Antibody variants against a bacterial head-tail adaptor protein

The target was a head-tail adaptor protein of bacterial origin, or possibly one domain of it. The binding site lay mainly across its beta strands, extending onto neighbouring loops and a little helix.

Target sequence: MDELILLVQEAYSKDDIGQMIPQRTERAVWATLKSVTRAEWSNAGEMGMKPQLVAITPYVNYEGETTVIIGTDTPIEFSVYRTFHSTVDDTMELYLERKVGNDG

Starting antibody Fv: VH: QVQLVQSGAEVKKPGSSVKVSCKASGGSFKGVAISWVRQAPGQGLEYLGWIMPLSGLTKYNEKFKGRVTITADKSTSTAYMELSSLRSEDTAVYYCARMDMVFRRNYPWDVYWGQGTMVTVSS VL: DVVMTQSPLSLPVTLGQPASISCRSSQSLDLGKGFKMLYWFQQRPGQSPRRLIYKASNRYSGVPDRFSGSGSGTDFTLKISRVEAEDVGVYYCMQLILPIPTFGQGTKLEIK

The predicted pose of the binder on its target:
């Protein structure tokens, strides 16, 4: 676990007049980053996504976030399109595809 | 409130081992590590490593890898640091600290220190 | 490894005067917006380290407002606007960009 990554969860709440307002939480956790294997390329292609990275973090660190931000000076946003709980070392593998555009 | 209480001072001979305990109270271990830091007399702070008690995951400073073992007992909320093959330069105050391993925007990093345990290694 | 370098290592100050402590890291400690992985601790004589500043600039509860932190990237500063007798001790910066933290050498603050 040599990289600090941001786990991002988006939710909605209502304002005083009932309009839905997005709420964004960010949690920084330690992870190991690895390149996607050839087998995962095939699976992602069937789902219409182009995977780039796998982030591996202790299982207890993950709470179902769907966005991951990686980088210190020029952060890059990724979507989590697949997860896998490895019971051998009790880790969560997050399969990441780079987000297109700016959610800003 | 969160409290960390460490075991008492120890006097050891070179070549032996020491095991220091750290009992945590007043908080959850979810997303938490118990870490160990030492301070030789008149010197700065030096990190030994940490354990996440719920998962058993550990990380060690390479300088001490092979001589330090960090364990935890969830049922008693107690972490242990054992340092083997003691030398005179291992004489130090050993601190435990309870720290969050999850960092949230706009929240303080929860970190709490124990009172310290003096370990003296002399012949 | 991230090397943390503090200056000065010894800081004699007259009561009521300001004090400033520099901390420099060998690599950037910025993790996106709002996450500067730099922390300050105070250690009074004979005591355990006390948490002082988190994320470079935020005071912990109970820390007097005469303490302030600033900086980004590789350069950080802790300031005390008016030093009091209780401020005597050693001040450490610490990085948390890597899983094993490293500390600066410490700055010993003394009253002249």
């Amino acid at each position: 676990m040599d990289e600090l990554i941001l786990l991002v969860q988006e939710a909605y709440s209502k304002d005083d007049i009932g309009q839905m307002i997005p709420q964004r939480t960010e949690r920084a956790v330690w992870a190991t980053l690895k390149s996607v294997t050839r087998a995962e390329w095939s699976n992602a292609g069937e789902m219409g996504m182009k995977p780039q990275l796998v982030a591996i973090t202790p299982y207890v660190n993950y709470e179902g976030e769907t966005t991951v931000i990686i980088g210190t000076d020029t952060p890059i946003e990724f979507s989590v399109y697949r997860t896998f709980h490895s019971t051998v070392d009790d880790t969560m593998e997050l399969y990441l595809e780079r987000k297109v555009g700016n959610d800003g | 409130q969160v409290q960390l209480v460490q075991s008492g001072a120890e006097v050891k001979k070179p070549g032996s081992s020491v095991k220091v305990s750290c009992k945590a109270s007043g908080g959850s271990f979810k997303g938490v590590a118990i870490s160990w830091v030492r301070q030789a007399p008149g010197q700065g702070l030096e990190y030994l490593g940490w354990i996440m008690p719920l998962s058993g995951l550990t990380k060690y400073n390479e300088k001490f890898k092979g001589r330090v073992t960090i364990t935890a007992d969830k049922s008693t909320s107690t972490a242990y640091m054992e340092l083997s093959s003691l030398r005179s330069e291992d004489t130090a105050v050993y601190y435990c600290a309870r720290m969050d391993m999850v960092f949230r925007r706009n929240y303080p990093w929860d970190v709490y220190w124990g009172q310290g345990t003096m370990v003296t290694v002399s012949s | 490894d991230v090397v943390m370098t503090q200056s000065p290592l010894s800081l004699p100050v007259t009561l009521g005067q300001p004090a400033s402590i520099s901390c420099r890291s060998s690599q950037s400690l910025d993790l996106g917006k709002g996450f500067k992985m730099l922390y300050w601790f105070q250690q009074r004589p004979g005591q355990s380290p006390r948490r002082l500043i988190y994320k470079a600039s935020n005071r912990y509860s109970g820390v007097p407002d005469r303490f302030s932190g600033s900086g980004s990237g590789t350069d950080f500063t802790l300031k005390i606007s008016r030093v009091e007798a209780e401020d005597v001790g050693v001040y450490y910066c610490m990085q948390l960009i890597l899983p094993i933290p490293t500390f600066g050498q410490g700055t010993k603050l003394e009253i002249k």

All structures and binding effects described here were predicted by computation, not measured. Residues were numbered sequentially along each chain, not by an antibody scheme.

At the outset, heavy-chain CDR-H3 made backbone hydrogen bonds to target Glu26 and Ala28, while light-chain CDR-L1 covered target Leu4 and Leu6. Each mutant was built on, and compared with, the best design so far, called the template.

1. The heavy-chain K59N swap was predicted to be neutral, leaving the starting design as the template. In CDR-H2, Lys59 had formed a salt bridge with target Asp2. A shorter, uncharged asparagine could not reproduce that pairing, which suggested it was dispensable here, although the mutant could not be placed reliably on the target.

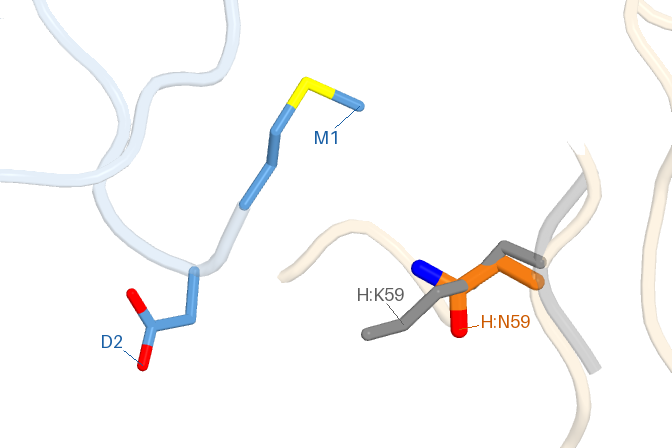
Heavy-chain K59N, with the old side chain in gray, the new one in orange, and target Met1 and Asp2 in blue. In every panel, a dashed line is a polar contact in that particular model; only those that persist from model to model count as bonds in the text.

2. Heavy-chain R104W, in CDR-H3, was predicted to be tolerated, but brought no gain and was not kept. Arg104 had rested against target Arg27, putting like charges close together. Tryptophan kept the packing without the positive charge, so that repulsion did not seem to be limiting.

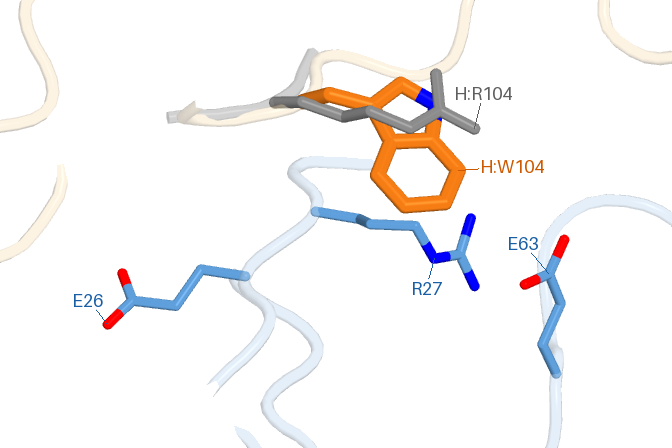
Heavy-chain R104W beside target Glu26, Arg27 and Glu63.

3. The light-chain L96S mutant was more likely to bind, by the model, and became the template. Leucine and serine alike only grazed target Leu4 and Trp30 from this CDR-L3 position. Elsewhere, heavy-chain Ser55 gained contact with target Pro58. The smaller residue may have let the antibody settle differently, but its own contacts did not explain the gain.

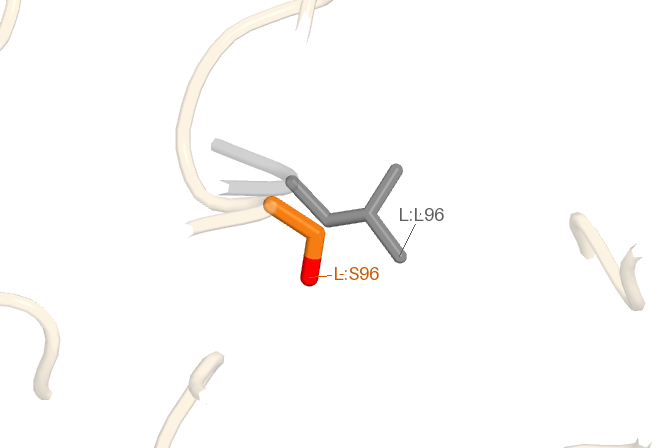
Light-chain L96S, with no target residue near enough to draw.

4. Light-chain F35Y was expected to hurt binding and was dropped. In CDR-L1, Phe35 had lain against target Leu6, Glu26 and Ala28. Tyrosine added only a hydroxyl, which may have been hard to accommodate on this largely nonpolar patch. The mutant's placement was too uncertain to check that idea.

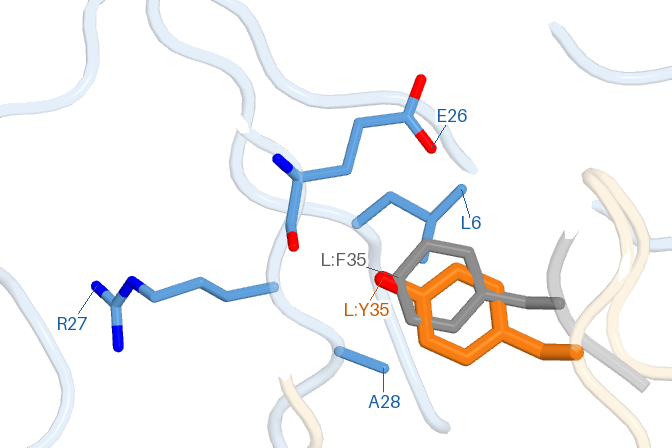
Light-chain F35Y near target Leu6, Glu26, Arg27 and Ala28.

5. Heavy-chain R104L was predicted to be very damaging, and the template stood. In that template, Arg104 both leaned on target Arg27 and formed a salt bridge with target Glu63; leucine gave no dependable arrangement. Since tryptophan had been tolerated in the starting design, lost charge alone was a poor explanation. The position may have needed a long or broad side chain to reach target Arg27.

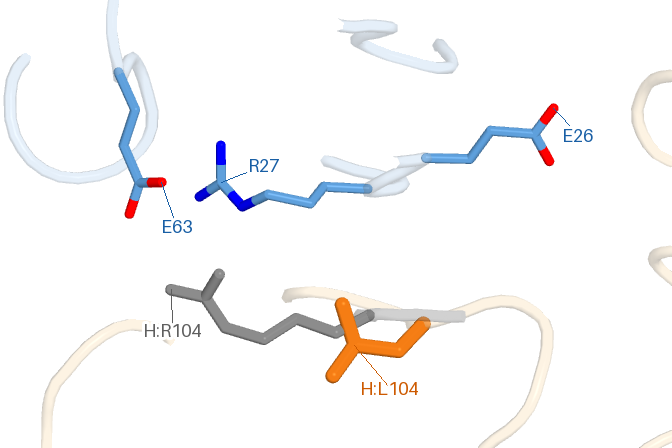
Heavy-chain R104L with target Glu26, Arg27 and Glu63.

6. The heavy-chain F103H swap was predicted to be harmless, without displacing the template. In CDR-H3, Phe103 had packed against target Leu4 and Ala28 and hydrogen-bonded to the latter, backbone to backbone. Histidine kept the bond but lost the packing, and heavy-chain Ser55 left target Pro58. A smaller, more polar ring was apparently enough while the backbone pairing held.

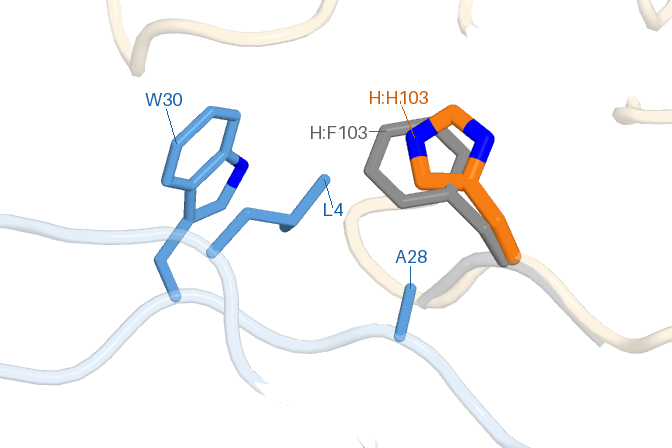
Heavy-chain F103H among target Leu4, Ala28 and Trp30.

7. With light-chain F35S, binding became far less likely, by the model, and the swap was rejected. Serine removed the ring that had covered target Leu6, Glu26 and Ala28, and no reliable complex emerged. Taken with the tyrosine result, this suggested that the patch preferred a side chain both large and wholly nonpolar.

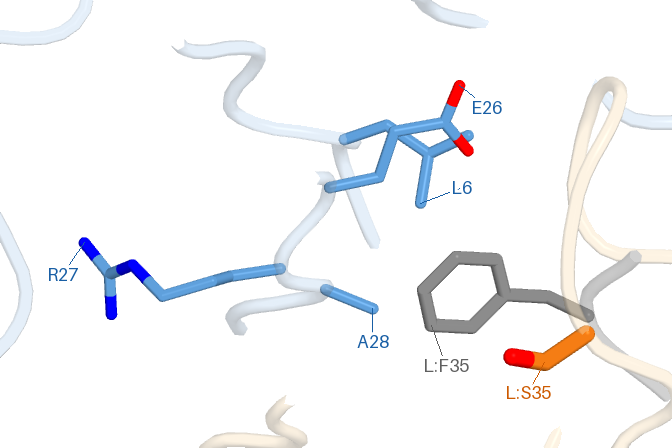
Light-chain F35S laid onto the template's pose, near target Leu6, Glu26, Arg27 and Ala28.

8. Light-chain D30L was predicted to be strongly beneficial and joined L96S in the template. This CDR-L1 residue only brushed target Thr72, before and after, so direct contacts did not account for the effect. Removing a negative charge near an acidic target may have helped, as might a change in the loop's preferred shape.

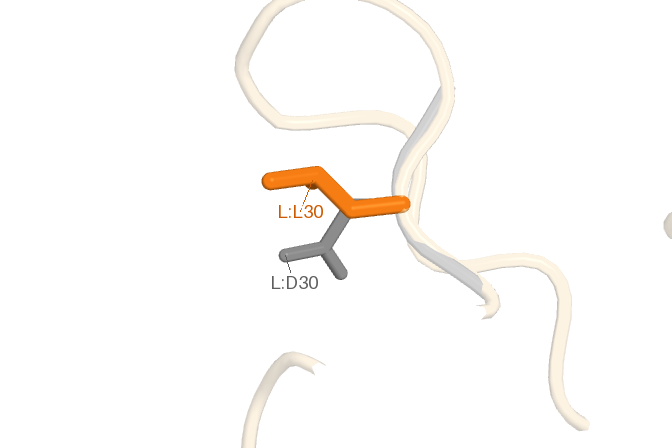
Light-chain D30L, with no target residue within drawing distance.

9. Next door, light-chain L31E was predicted to be highly deleterious and went no further. Leu31 had nestled against target Leu4 and Leu6, whereas the mutant could not be positioned with confidence. Pressing a carboxylate onto those leucines would probably have stripped it of water while sacrificing hydrophobic contact.

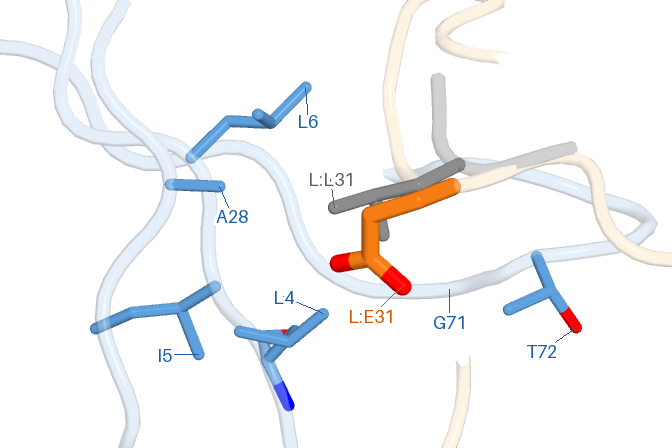
Light-chain L31E superimposed on the template's pose, with target residues including Leu4, Leu6 and Thr72.

10. Heavy-chain K59W was expected to hurt binding badly, so lysine stayed. By this stage Lys59 touched target Met1 as well as pairing with target Asp2. The tryptophan mutant's contacts could not be established. Because asparagine had been tolerated earlier, a bulky ring crowding the target's amino terminus seemed a likelier cause than the missing charge alone.

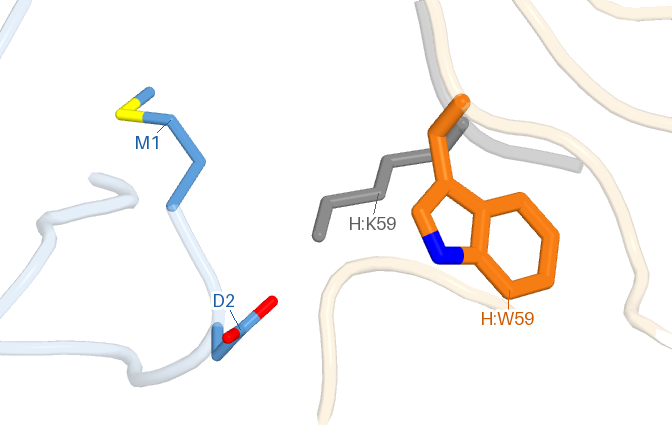
Heavy-chain K59W overlaid on the template's pose, beside target Met1 and Asp2.

11. The heavy-chain F103I mutant was much less likely to bind, by the model, and was discarded. Isoleucine preserved both the backbone bond and the packing at target Ala28 but no longer reached target Leu4, while heavy-chain Lys59 lost target Met1. Histidine had also given up the Leu4 contact, without penalty, so the trouble may have been a beta-branched side chain replacing a flat ring.

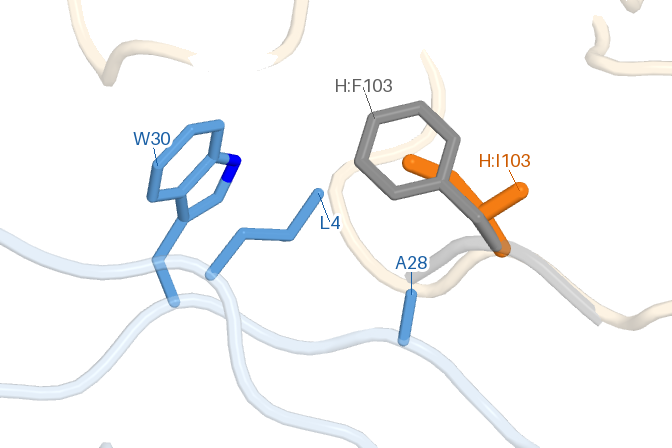
Heavy-chain F103I with target Leu4, Ala28 and Trp30.

12. Heavy-chain V102E, in CDR-H3, was predicted to be very harmful and was not adopted. Valine had fitted against target Arg27 and Val29. Glutamate traded that fit for a salt bridge to Arg27, while approaching the like charge of target Glu63. Heavy-chain Phe103 picked up target Trp30 and light-chain Gly32 made a backbone hydrogen bond to target Gly71, but heavy-chain Lys59 lost target Met1. Lost packing and repulsion plausibly outweighed the additions.

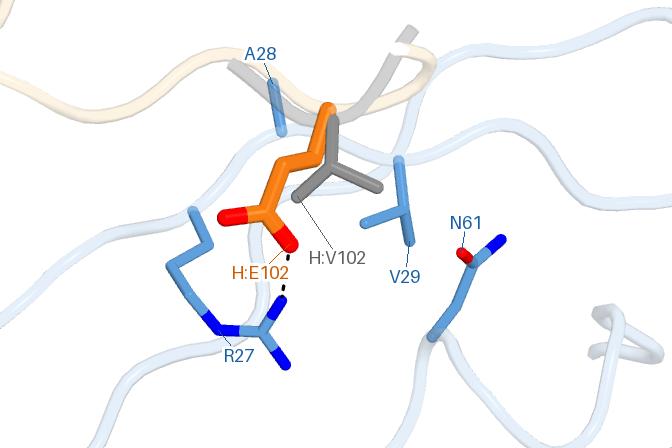
Heavy-chain V102E beside target Arg27, Ala28, Val29 and Asn61.

13. The light-chain I97F swap was predicted to be damaging, and the template was retained. Both isoleucine and phenylalanine rested on target Thr72 from CDR-L3, so the contacts offered no explanation. The larger ring may simply have fitted less comfortably against that target loop.

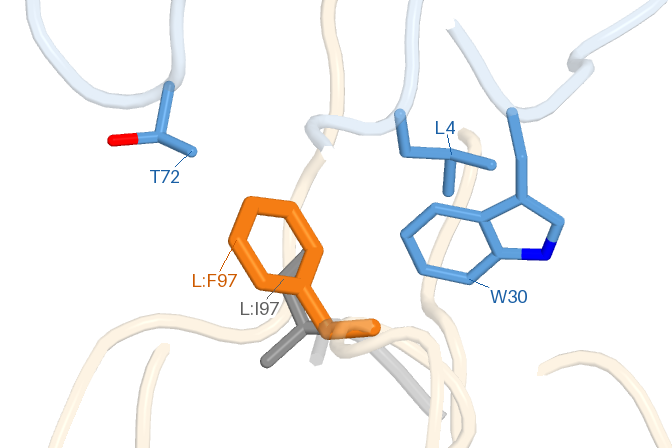
Light-chain I97F near target Leu4, Trp30 and Thr72.

14. Heavy-chain M52E was predicted to be advantageous and was carried into the template. Methionine had made scant contact with target Asn61 from CDR-H2. Glutamate formed a hydrogen bond to it, and heavy-chain Val102 now packed against the same asparagine. Giving that polar residue a hydrogen-bond acceptor probably drew the helical edge of the site into the interface.

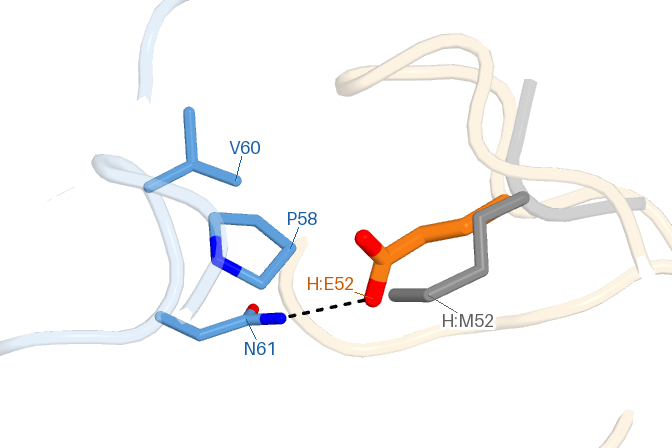
Heavy-chain M52E with target Pro58, Val60 and Asn61.

15. Light-chain L31K made binding less likely, by the model, and was set aside. Where leucine had covered target Leu4 and Leu6, lysine lay against target Leu4 and Thr72, hydrogen-bonded to the Leu4 backbone and formed a salt bridge with target Glu3. Those polar gains apparently did not repay the loss at Leu6. With both charges disfavoured, the position seemed to need a hydrophobic residue.

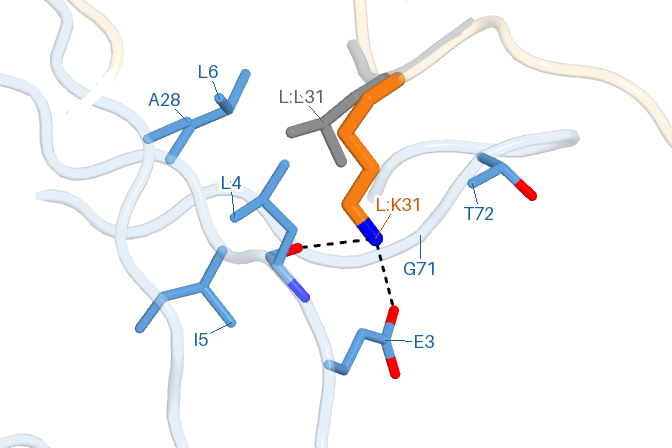
Light-chain L31K among target residues including Glu3, Leu4, Leu6 and Thr72.

16. Heavy-chain V102L was predicted to be severely deleterious, so valine remained. Val102 had touched target Arg27, Val29 and Asn61; leucine kept only Asn61, and light-chain Phe35 came away from target Ala28. As glutamate had also lost the strand packing, valine's compact shape seemed to matter beyond hydrophobicity alone.

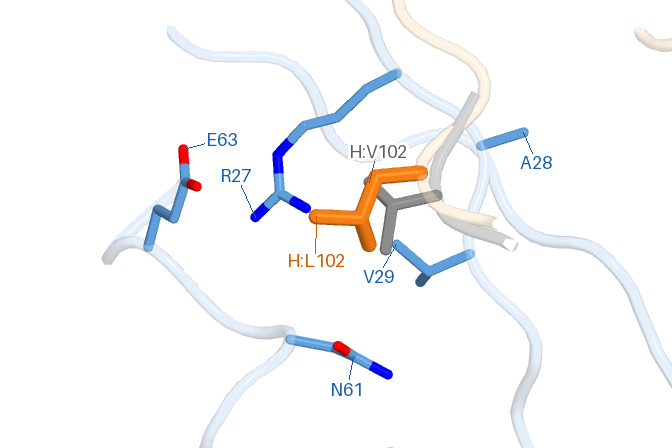
Heavy-chain V102L with target Arg27, Ala28, Val29, Asn61 and Glu63.

17. In CDR-L3, light-chain L98D was predicted to be neutral and was not retained. Neither leucine nor aspartate did more than skim target Trp30. Light-chain Ser28 gained a hydrogen bond to target Asp73 without evident benefit, perhaps because water could satisfy those groups equally well.

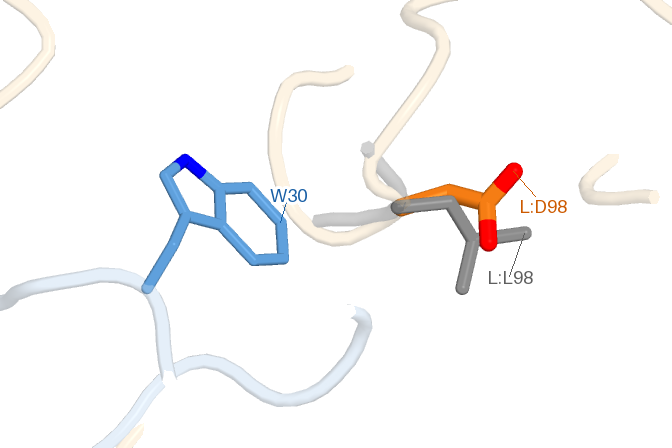
Light-chain L98D beside target Trp30.

18. Light-chain L98W was expected neither to help nor to hurt, leaving the template unchanged. Despite its size, tryptophan engaged target Trp30 no more than leucine had, consistent with a peripheral position. Heavy-chain Arg104 lost its salt bridge to target Glu63 at no apparent cost.

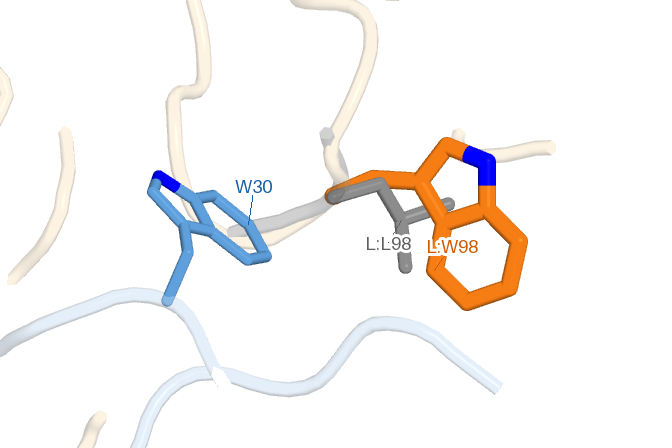
Light-chain L98W near target Trp30.

The best design overall was mutant 14, carrying light-chain L96S and D30L with heavy-chain M52E. By the model, it was far more likely to bind than the starting antibody, and its interface was predicted with confidence.

Final sequences: VH: QVQLVQSGAEVKKPGSSVKVSCKASGGSFKGVAISWVRQAPGQGLEYLGWIEPLSGLTKYNEKFKGRVTITADKSTSTAYMELSSLRSEDTAVYYCARMDMVFRRNYPWDVYWGQGTMVTVSS VL: DVVMTQSPLSLPVTLGQPASISCRSSQSLLLGKGFKMLYWFQQRPGQSPRRLIYKASNRYSGVPDRFSGSGSGTDFTLKISRVEAEDVGVYYCMQSILPIPTFGQGTKLEIK

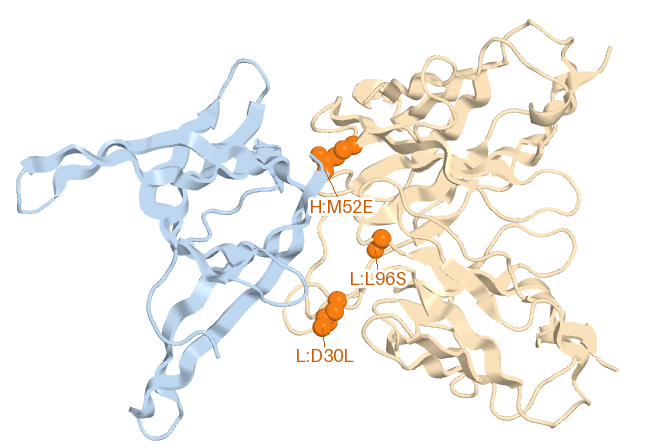
The whole final complex, with the target in pale blue, the antibody in pale orange and the side chains that differ from the start as orange spheres.

The predictions favoured a binder that paired heavy-chain Phe103 and Arg105 with the backbone of target Ala28 and Glu26, supported by closely fitting side chains. In the heavy chain, that meant a compact valine at 102, a flat ring at 103, and arginine or tryptophan at 104, with glutamate at 52 hydrogen-bonding to target Asn61. Over target Leu4, Leu6 and Ala28, they favoured nonpolar light-chain Leu31 and Phe35. At the margins they preferred light-chain Leu30 and Ser96, for reasons the contacts left unclear, and accepted very different residues at light-chain 98.

The swaps to avoid, by the same predictions, were a charge at light-chain 31, a hydroxyl-bearing residue at light-chain 35, a longer side chain at heavy-chain 102, a branched aliphatic one at heavy-chain 103 or 104, and a bulky ring at heavy-chain 59 or light-chain 97. New salt bridges were disfavoured where they displaced snug nonpolar packing.